The binder covered a mostly helical surface of an Hpt domain-containing protein from Gammaproteobacteria, where a hydrophobic patch lay between charged side chains. No laboratory measurements were made: all structures were computed, and each effect was judged from the predicted interface.

Target sequence: MSVIDQEHAISLLGGHEVIYKKILQKFIDSVDAGSYSFTANDVNGDFDAVARIIHSVKGVSENVGAMKVKELAVVLDQQAKDHLTNDIISGIDGYNAAMAEACNEIRQILSL

Starting minibinder sequence: MTREERKAALLAIVEALDDILNELVDKTFPLMPSSVEQAPIVEEIDIAKKARDKAMREIEELDQ

Predicted complex (target, then binder):
Amino acid sequence: MSVIDQEHAISLLGGHEVIYKKILQKFIDSVDAGSYSFTANDVNGDFDAVARIIHSVKGVSENVGAMKVKELAVVLDQQAKDHLTNDIISGIDGYNAAMAEACNEIRQILSL
Amino acid sequence: MTREERKAALLAIVEALDDILNELVDKTFPLMPSSVEQAPIVEEIDIAKKARDKAMREIEELDQ
């Protein structure tokens, strides 16, 4: 299974590959800016900010085709709604690994 | 894909396309020196607007 499901993501956009590439570049820029990163300290100190990041990643990951990230974000989002702080913290390493894998493939798609 | 997941993806698409449109209209288009260079930017703007309108219509349908 591909790390990035481009066909799925492009179909959500109505088949517009040029627009998909722009969405991929925006995603990389956001990752580089730290927009989707959080730590255990953030979960304990600013829970609402972490919940907003997780909720945002759920939709954004689907748009780029990062389906493993999306699956983890769905789980994390439910844990945030249920205020399962320790479960979220336990998931951070897996979330970071899936995100790094997705970004690596997206950079290759964009020839970066 | 659940209804909630589809709506979240569509909302994220709208947000991304709004940012892309703002950049194309406000930054990229004004830097083009001639109609030859402007034409592909106008096409990208049109495509992005159509994709955004489609996503908005789908969100409205899910809300019914």
């Amino acid at each position: 299974m591909s790390v990035i499901d481009q066909e799925h993501a492009i179909s959500l956009l109505g088949g517009h590959e040029v627009i998909y590439k722009k969405i991929l570049q925006k995603f990389i820029d956001s990752v580089d800016a730290g927009s989707y990163s959080f730590t255990a300290n953030d979960v304990n100190g600013d829970f609402d900010a972490v919940a907003r990041i997780i909720h945002s990643v759920k939709g954004v990951s689907e748009n780029v085709g990062a389906m493993k990230v999306k699956e983890l974000a769905v789980v994390l989002d439910q844990q945030a709604k249920d205020h399962l702080t320790n479960d979220i913290i336990s998931g951070i390493d897996g979330y970071n690994a899936a995100m790094a894998e997705a970004c690596n493939e997206i950079r290759q798609i964009l020839s970066l | 894909m659940t209804r909630e997941e589809r709506k979240a993806a569509l909302l994220a698409i709208v947000e991304a396309l709004d940012d892309i449109l703002n950049e194309l209209v406000d930054k990229t288009f004004p830097l083009m020196p001639s109609s030859v260079e402007q034409a592909p930017i106008v096409e990208e703007i049109d495509i992005a607007k159509k994709a955004r309108d489609k996503a908005m219509r789908e969100i409205e349908e899910l809300d019914q």

In this 64-residue binder, helix 1 ran from target K58, E62 and K70 across G59 and V60 to I23 and K26, while helix 2 reached target H16, I19 and K22. Edits always refer to the binder. Each design was compared with the template, the best sequence up to that point.

The first design, A8S/E44Q, changed a helix 1 alanine that grazed target G59 and a helix 2 glutamate that formed a salt bridge with target K22. The prediction was a large loss for binding. No reliable pose emerged, so the cause was uncertain, although neutral glutamine could not have preserved the charge pair.

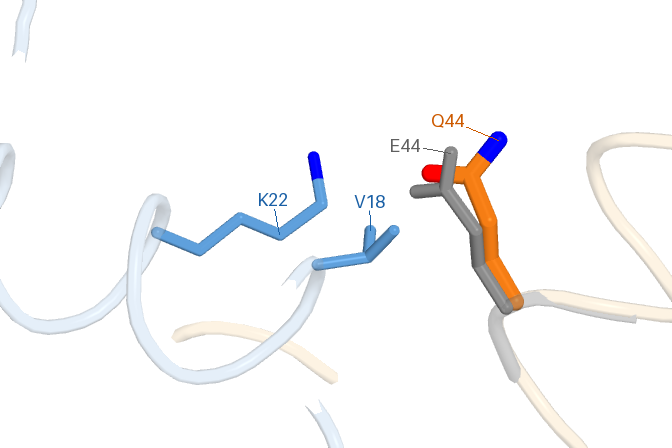
E44Q overlaid on the earlier pose near target V18 and K22, with the old side chain gray, the new one orange and target residues blue. These views use one predicted model apiece and draw its polar contacts as dashes; the text counts only contacts that most of the models share.

E4D/L11E shortened a helix 1 acid that paired with target K58 and K81 near D77, and replaced a leucine with no steady contact. The binder showed a predicted gain in affinity and became the template. Binder D4 only brushed target K58, E11 made no stable contact, and E5 gained packing against target V74. These contacts did not readily explain the gain.

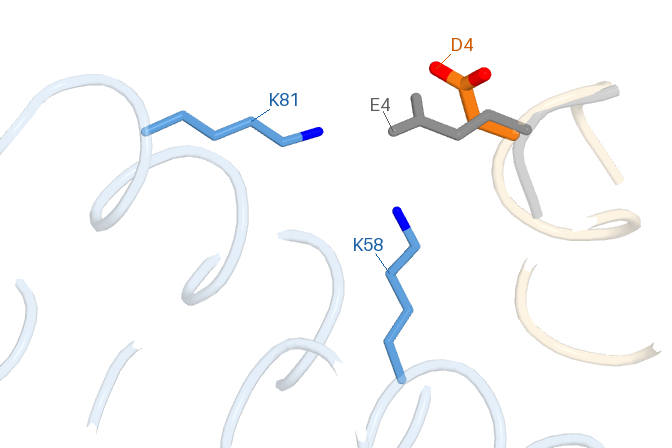
E4D with target K58 and K81.

M1K/R6Y/I20E altered the N-terminal methionine on target E62, an arginine skimming target L12, and an isoleucine resting on target K22 and I23. The modelled interaction suffered. The binder adopted another pose, in which none of the new residues held a contact. Placing a charge against target I23 may have contributed.

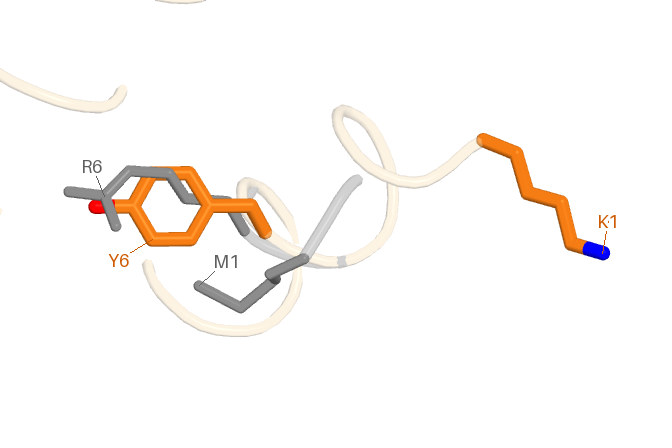
M1K and R6Y, with the old binder overlaid on the new pose and no target residue close enough to draw.

In A16I/L17E, the original helix 1 alanine lay against target I23 and K26, and the leucine just reached target I19. Predicted affinity decreased sharply, and the binder could not be placed with confidence. Isoleucine's branching near the backbone might have fitted poorly, or glutamate might have been unwelcome beside hydrophobic target I19.

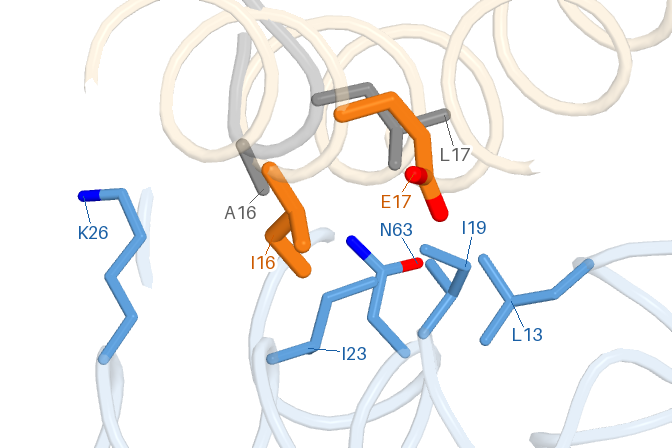
A16I and L17E overlaid on the earlier pose near target L13, I19, I23, K26 and N63.

E5Y/A16M replaced the same alanine and a glutamate that bridged to target K70, packed on V74 and sat near the like-charged E62. One would expect this variant to bind much more weakly. Binder Y5 hydrogen-bonded to target E62 and K70, and M16 reached target I23, F27 and V60. These additions apparently did not offset the lost salt bridge and the lost packing of binder M1 on target E62 and binder I13 on target L12.

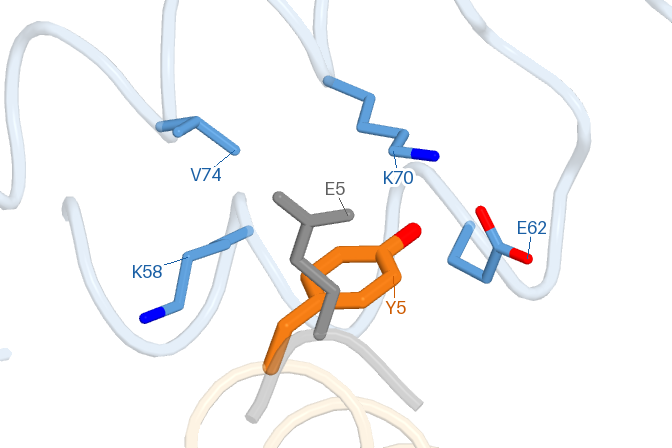
E5Y with target K58, E62, K70 and V74.

A12E/I13L changed the middle of helix 1, where the alanine covered target G59 and V60 and the isoleucine contacted target L12, L13 and N63. The pair was a predicted gain for binding and was carried forward. Binder E12 retained the packing and added a hydrogen bond to target S56, while the new leucine rested on target L13 alone. Either the added polar contact or a better leucine fit could have helped.

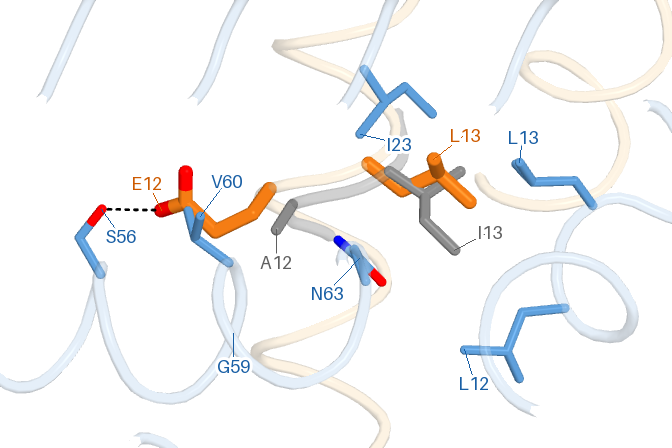
A12E and I13L with target L12, L13, I23, S56, G59, V60 and N63.

D4S/A9L/L17Q removed an aspartate that, in the current template, bridged to target K58 and K81. It also replaced an alanine that packed on target E62 and made a backbone hydrogen bond to N63, and a leucine at the edge of target I19 and I23. The binder showed a computed loss in affinity. In a different pose, S4 had no steady partner, L9 lay on target K22 and I23, and Q17 brushed target L13, G14 and H16. Losing the acid may have released this end of helix 1.

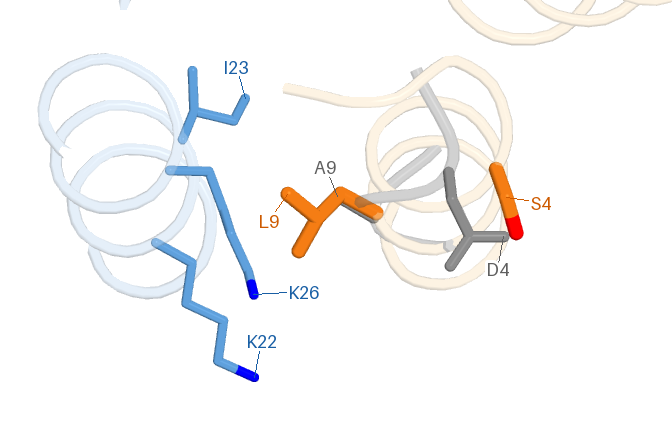
A9L and D4S, with the old binder overlaid on the new pose, near target K22, I23 and K26.

I20L/L24Y edited two helix 1 residues, the isoleucine on target K22 and I23 and a leucine in marginal contact with K22. The predicted interaction weakened. Binder L20 packed on target I19, K22 and K26 but left I23, and Y24 lay against target K22. The salt bridge to target K26 passed from binder D19 to E23. Isoleucine's shape probably suited target I23 better.

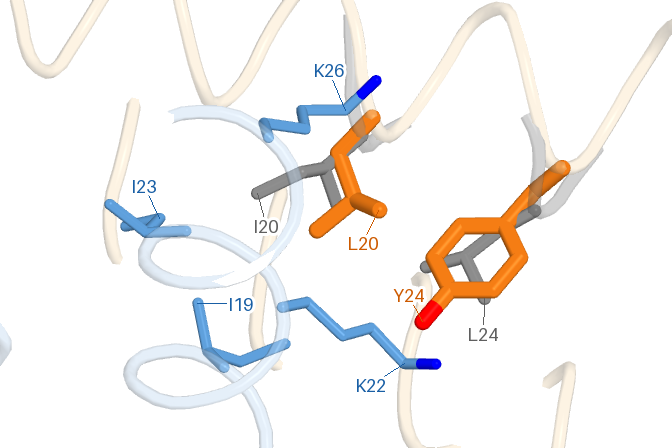
I20L and L24Y with target I19, K22, I23 and K26.

A9Y/E12L replaced the alanine beside target E62 and N63 and the glutamate bonded to target S56. Computed affinity fell steeply. The pose shifted, taking Y9 onto target I23 and N63 and L12 onto target I23, K26, F27 and V60, while binder E5 exchanged target K70 for K58. The bulky ring or leucine's preference for hydrophobic neighbors may have pulled the helix out of position.

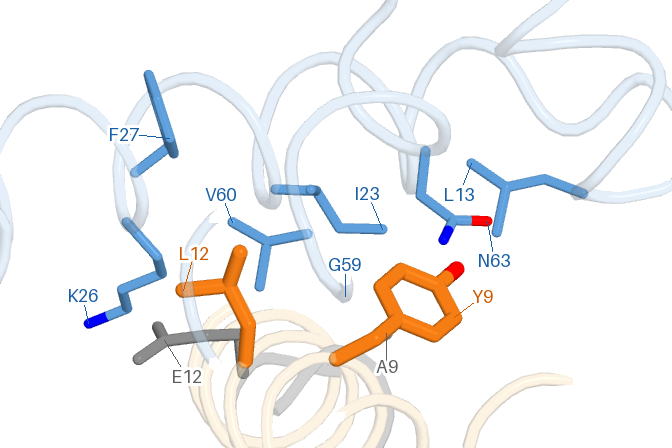
E12L and A9Y, with the old binder overlaid on the new pose, near target L13, I23, K26, F27, G59, V60 and N63.

A8G/E12A/E44T trimmed an alanine lightly touching target H55, K58 and G59, the glutamate on target S56, and the glutamate on target V18 and K22. Weaker binding was expected of this variant. Binder A12 still covered target G59 and V60 without the hydrogen bond, and T44 met target K22 without a salt bridge. The missing charge pair was a plausible cause, as was glycine's tendency to destabilize helices.

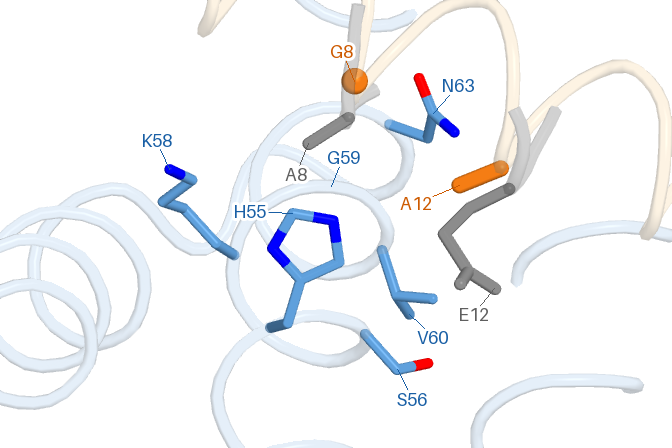
E12A and A8G with target H55, S56, K58, G59, V60 and N63.

E5S/I20L changed the glutamate on target K70 and V74 and the isoleucine on target K22 and I23. The result was a predicted loss for binding. Binder S5 only skimmed target K58, K70 and V74, and L20 again favored target I19 over I23. Serine was presumably too short and, being neutral, could not form the salt bridge, though the leucine may have shared the cost.

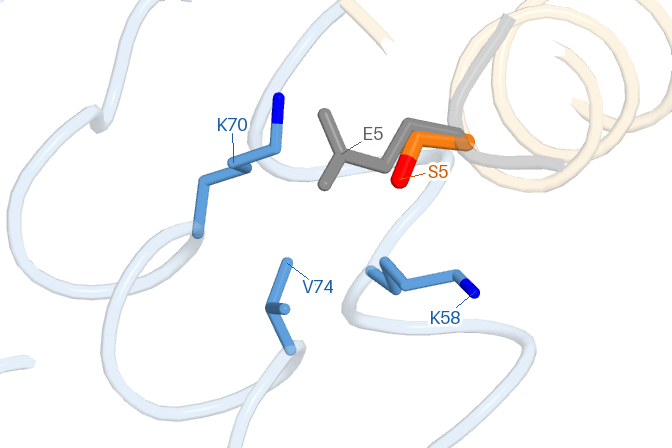
E5S with target K58, K70 and V74.

A16L/Q38H/A51L altered the helix 1 alanine, now resting on target K26, and two helix 2 residues without steady contacts. The binder showed a gain in predicted affinity and became the template. Binder L16 packed on target I23, L51 covered target L13, H16 and I19, and H38 remained uninvolved. Binder E23 also took over the salt bridge to target K26 from D19. Fuller burial of the hydrophobic patch was the likely reason, although neither leucine was tested alone.

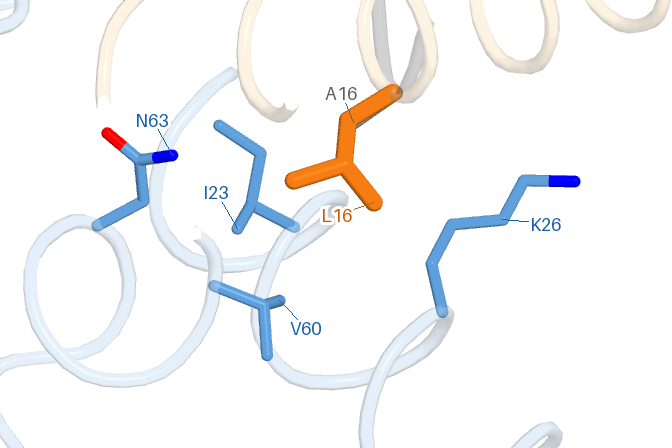
A16L with target I23, K26, V60 and N63.

E12A/A39K reverted the glutamate on target S56, G59 and V60 and replaced a helix 2 alanine with no regular target contact. The modelled interaction was essentially unaffected, and the template was retained. Binder A12 kept the packing on target G59 and V60, and K39 found no partner. The hydrogen bond to target S56 therefore appeared dispensable in this background.

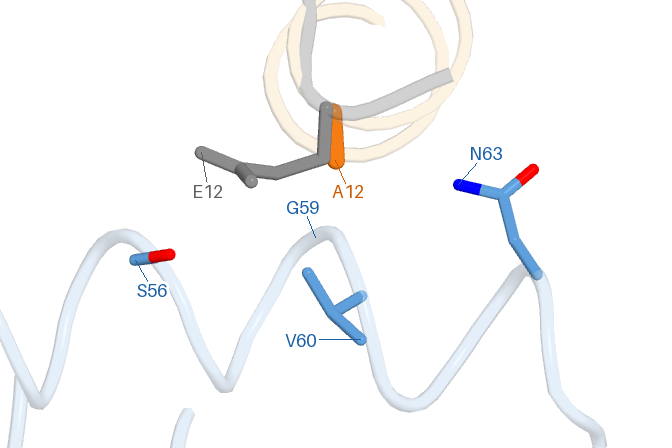
E12A with target S56, G59, V60 and N63.

A8T/L51D changed the alanine near target H55, K58 and G59 and the leucine on target L13, H16 and I19. Predicted affinity decreased. Binder D51 hydrogen-bonded to target H16 but left I19, and T8 pressed on target H55 and K58. Binder D4 lost its bridge to target K81, and L16 came off target I23. An acid probably suited the hydrophobic patch poorly, and threonine may have crowded its site.

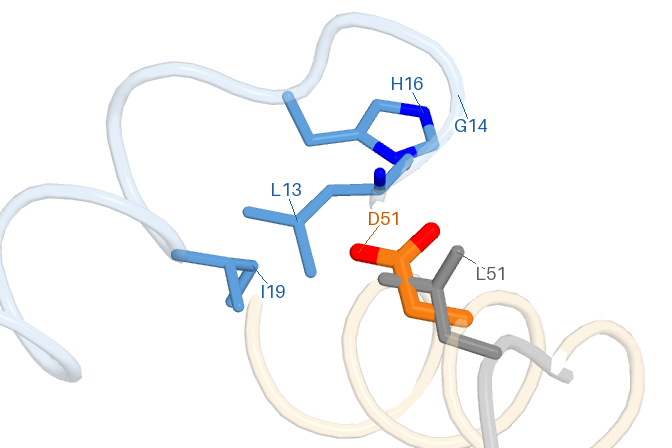
L51D with target L13, G14, H16 and I19.

A9L/E12R enlarged the alanine at target E62 and N63 and reversed the charge of the glutamate at target S56. This variant would be expected to bind about as tightly as the template, which stayed in place. Binder L9 preserved the packing and backbone hydrogen bond, while R12 lay across target S56, G59 and V60 without a hydrogen bond. Packing thus seemed to matter more than charge at position 12.

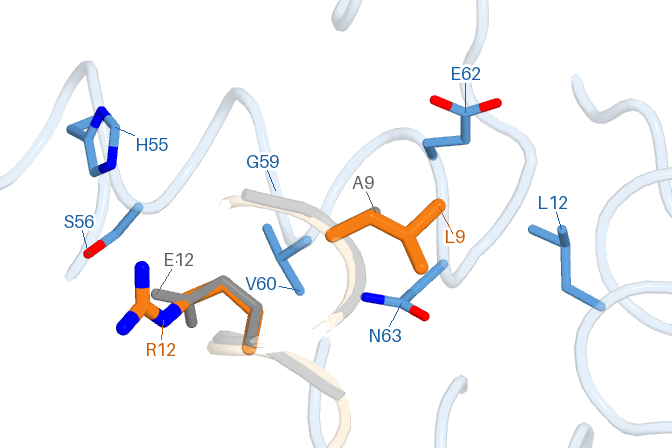
E12R and A9L with target L12, H55, S56, G59, V60, E62 and N63.

E12A/L13E/E44K replaced that same glutamate, the leucine on target L13 and N63, and the acid paired with target K22. The prediction was a large loss for binding. The binder took a different pose, with none of the edited residues in steady contact. Since E12A had been tolerated in this template, the likelier causes were a charge facing target L13 and repulsion between binder K44 and target K22.

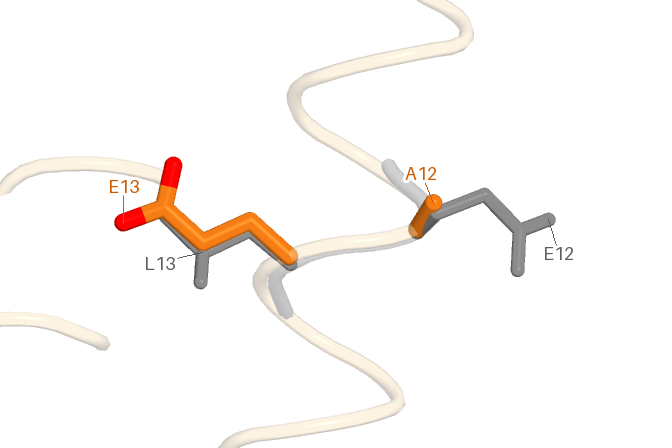
E12A and L13E, with the old binder overlaid on the new pose and no target residue near enough to draw.

M1W/A8Y put aromatic rings in place of the methionine on target E62 and the alanine near target H55, K58 and G59. The binder showed a large drop in computed affinity. Binder W1 hydrogen-bonded to target E62 and Y8 packed on target H55 and K58, but D4 lost its bridges to target K58 and K81. The added bulk may have pushed the acid away from these lysines.

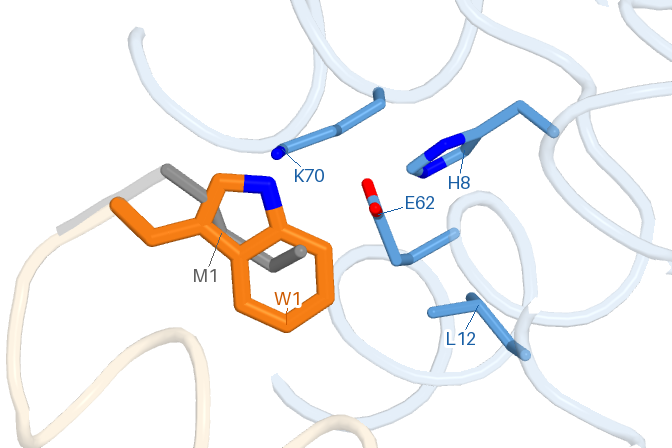
M1W with target H8, L12, E62 and K70.

The best design overall carried E4D/L11E/A12E/I13L/A16L/Q38H/A51L. Its modelled interface was confident, and it was predicted to bind far better than the starting sequence.

Final sequence: MTRDERKAALEELVELLDDILNELVDKTFPLMPSSVEHAPIVEEIDIAKKLRDKAMREIEELDQ

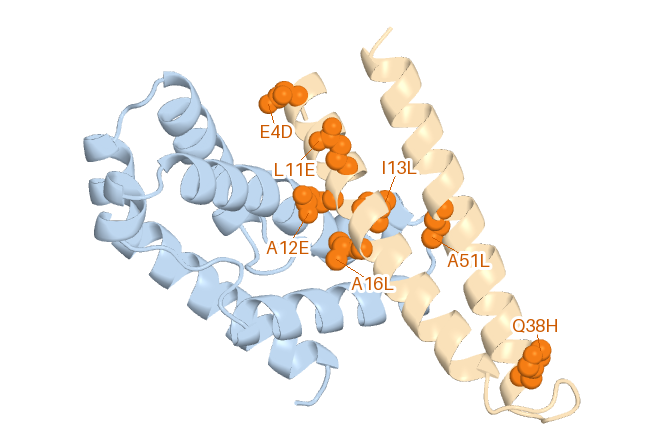
The final complex, with the target pale blue, the binder pale orange and side chains that differ from the start shown as orange spheres.

The predictions favored a hydrophobic center flanked by acids, although edits were always combined and individual roles remained inferences. Leucines at binder positions 13, 16 and 51, with isoleucine at 20, covered target L13, I19 and I23. Binder D4, E5, E23 and E44 paired with target K58 and K81, K70, K26 and K22, respectively. Binder position 12 tolerated alanine, glutamate or arginine over target G59 and V60, and position 9 tolerated alanine or leucine provided the pose held.

The predictions disfavored designs that removed the acids at binder positions 4, 5 or 44, introduced charge at 13, 20 or 51, exchanged I20 for leucine, or replaced A8. Designs with aromatic residues near the start of helix 1 also fared poorly, even when the rings made new contacts.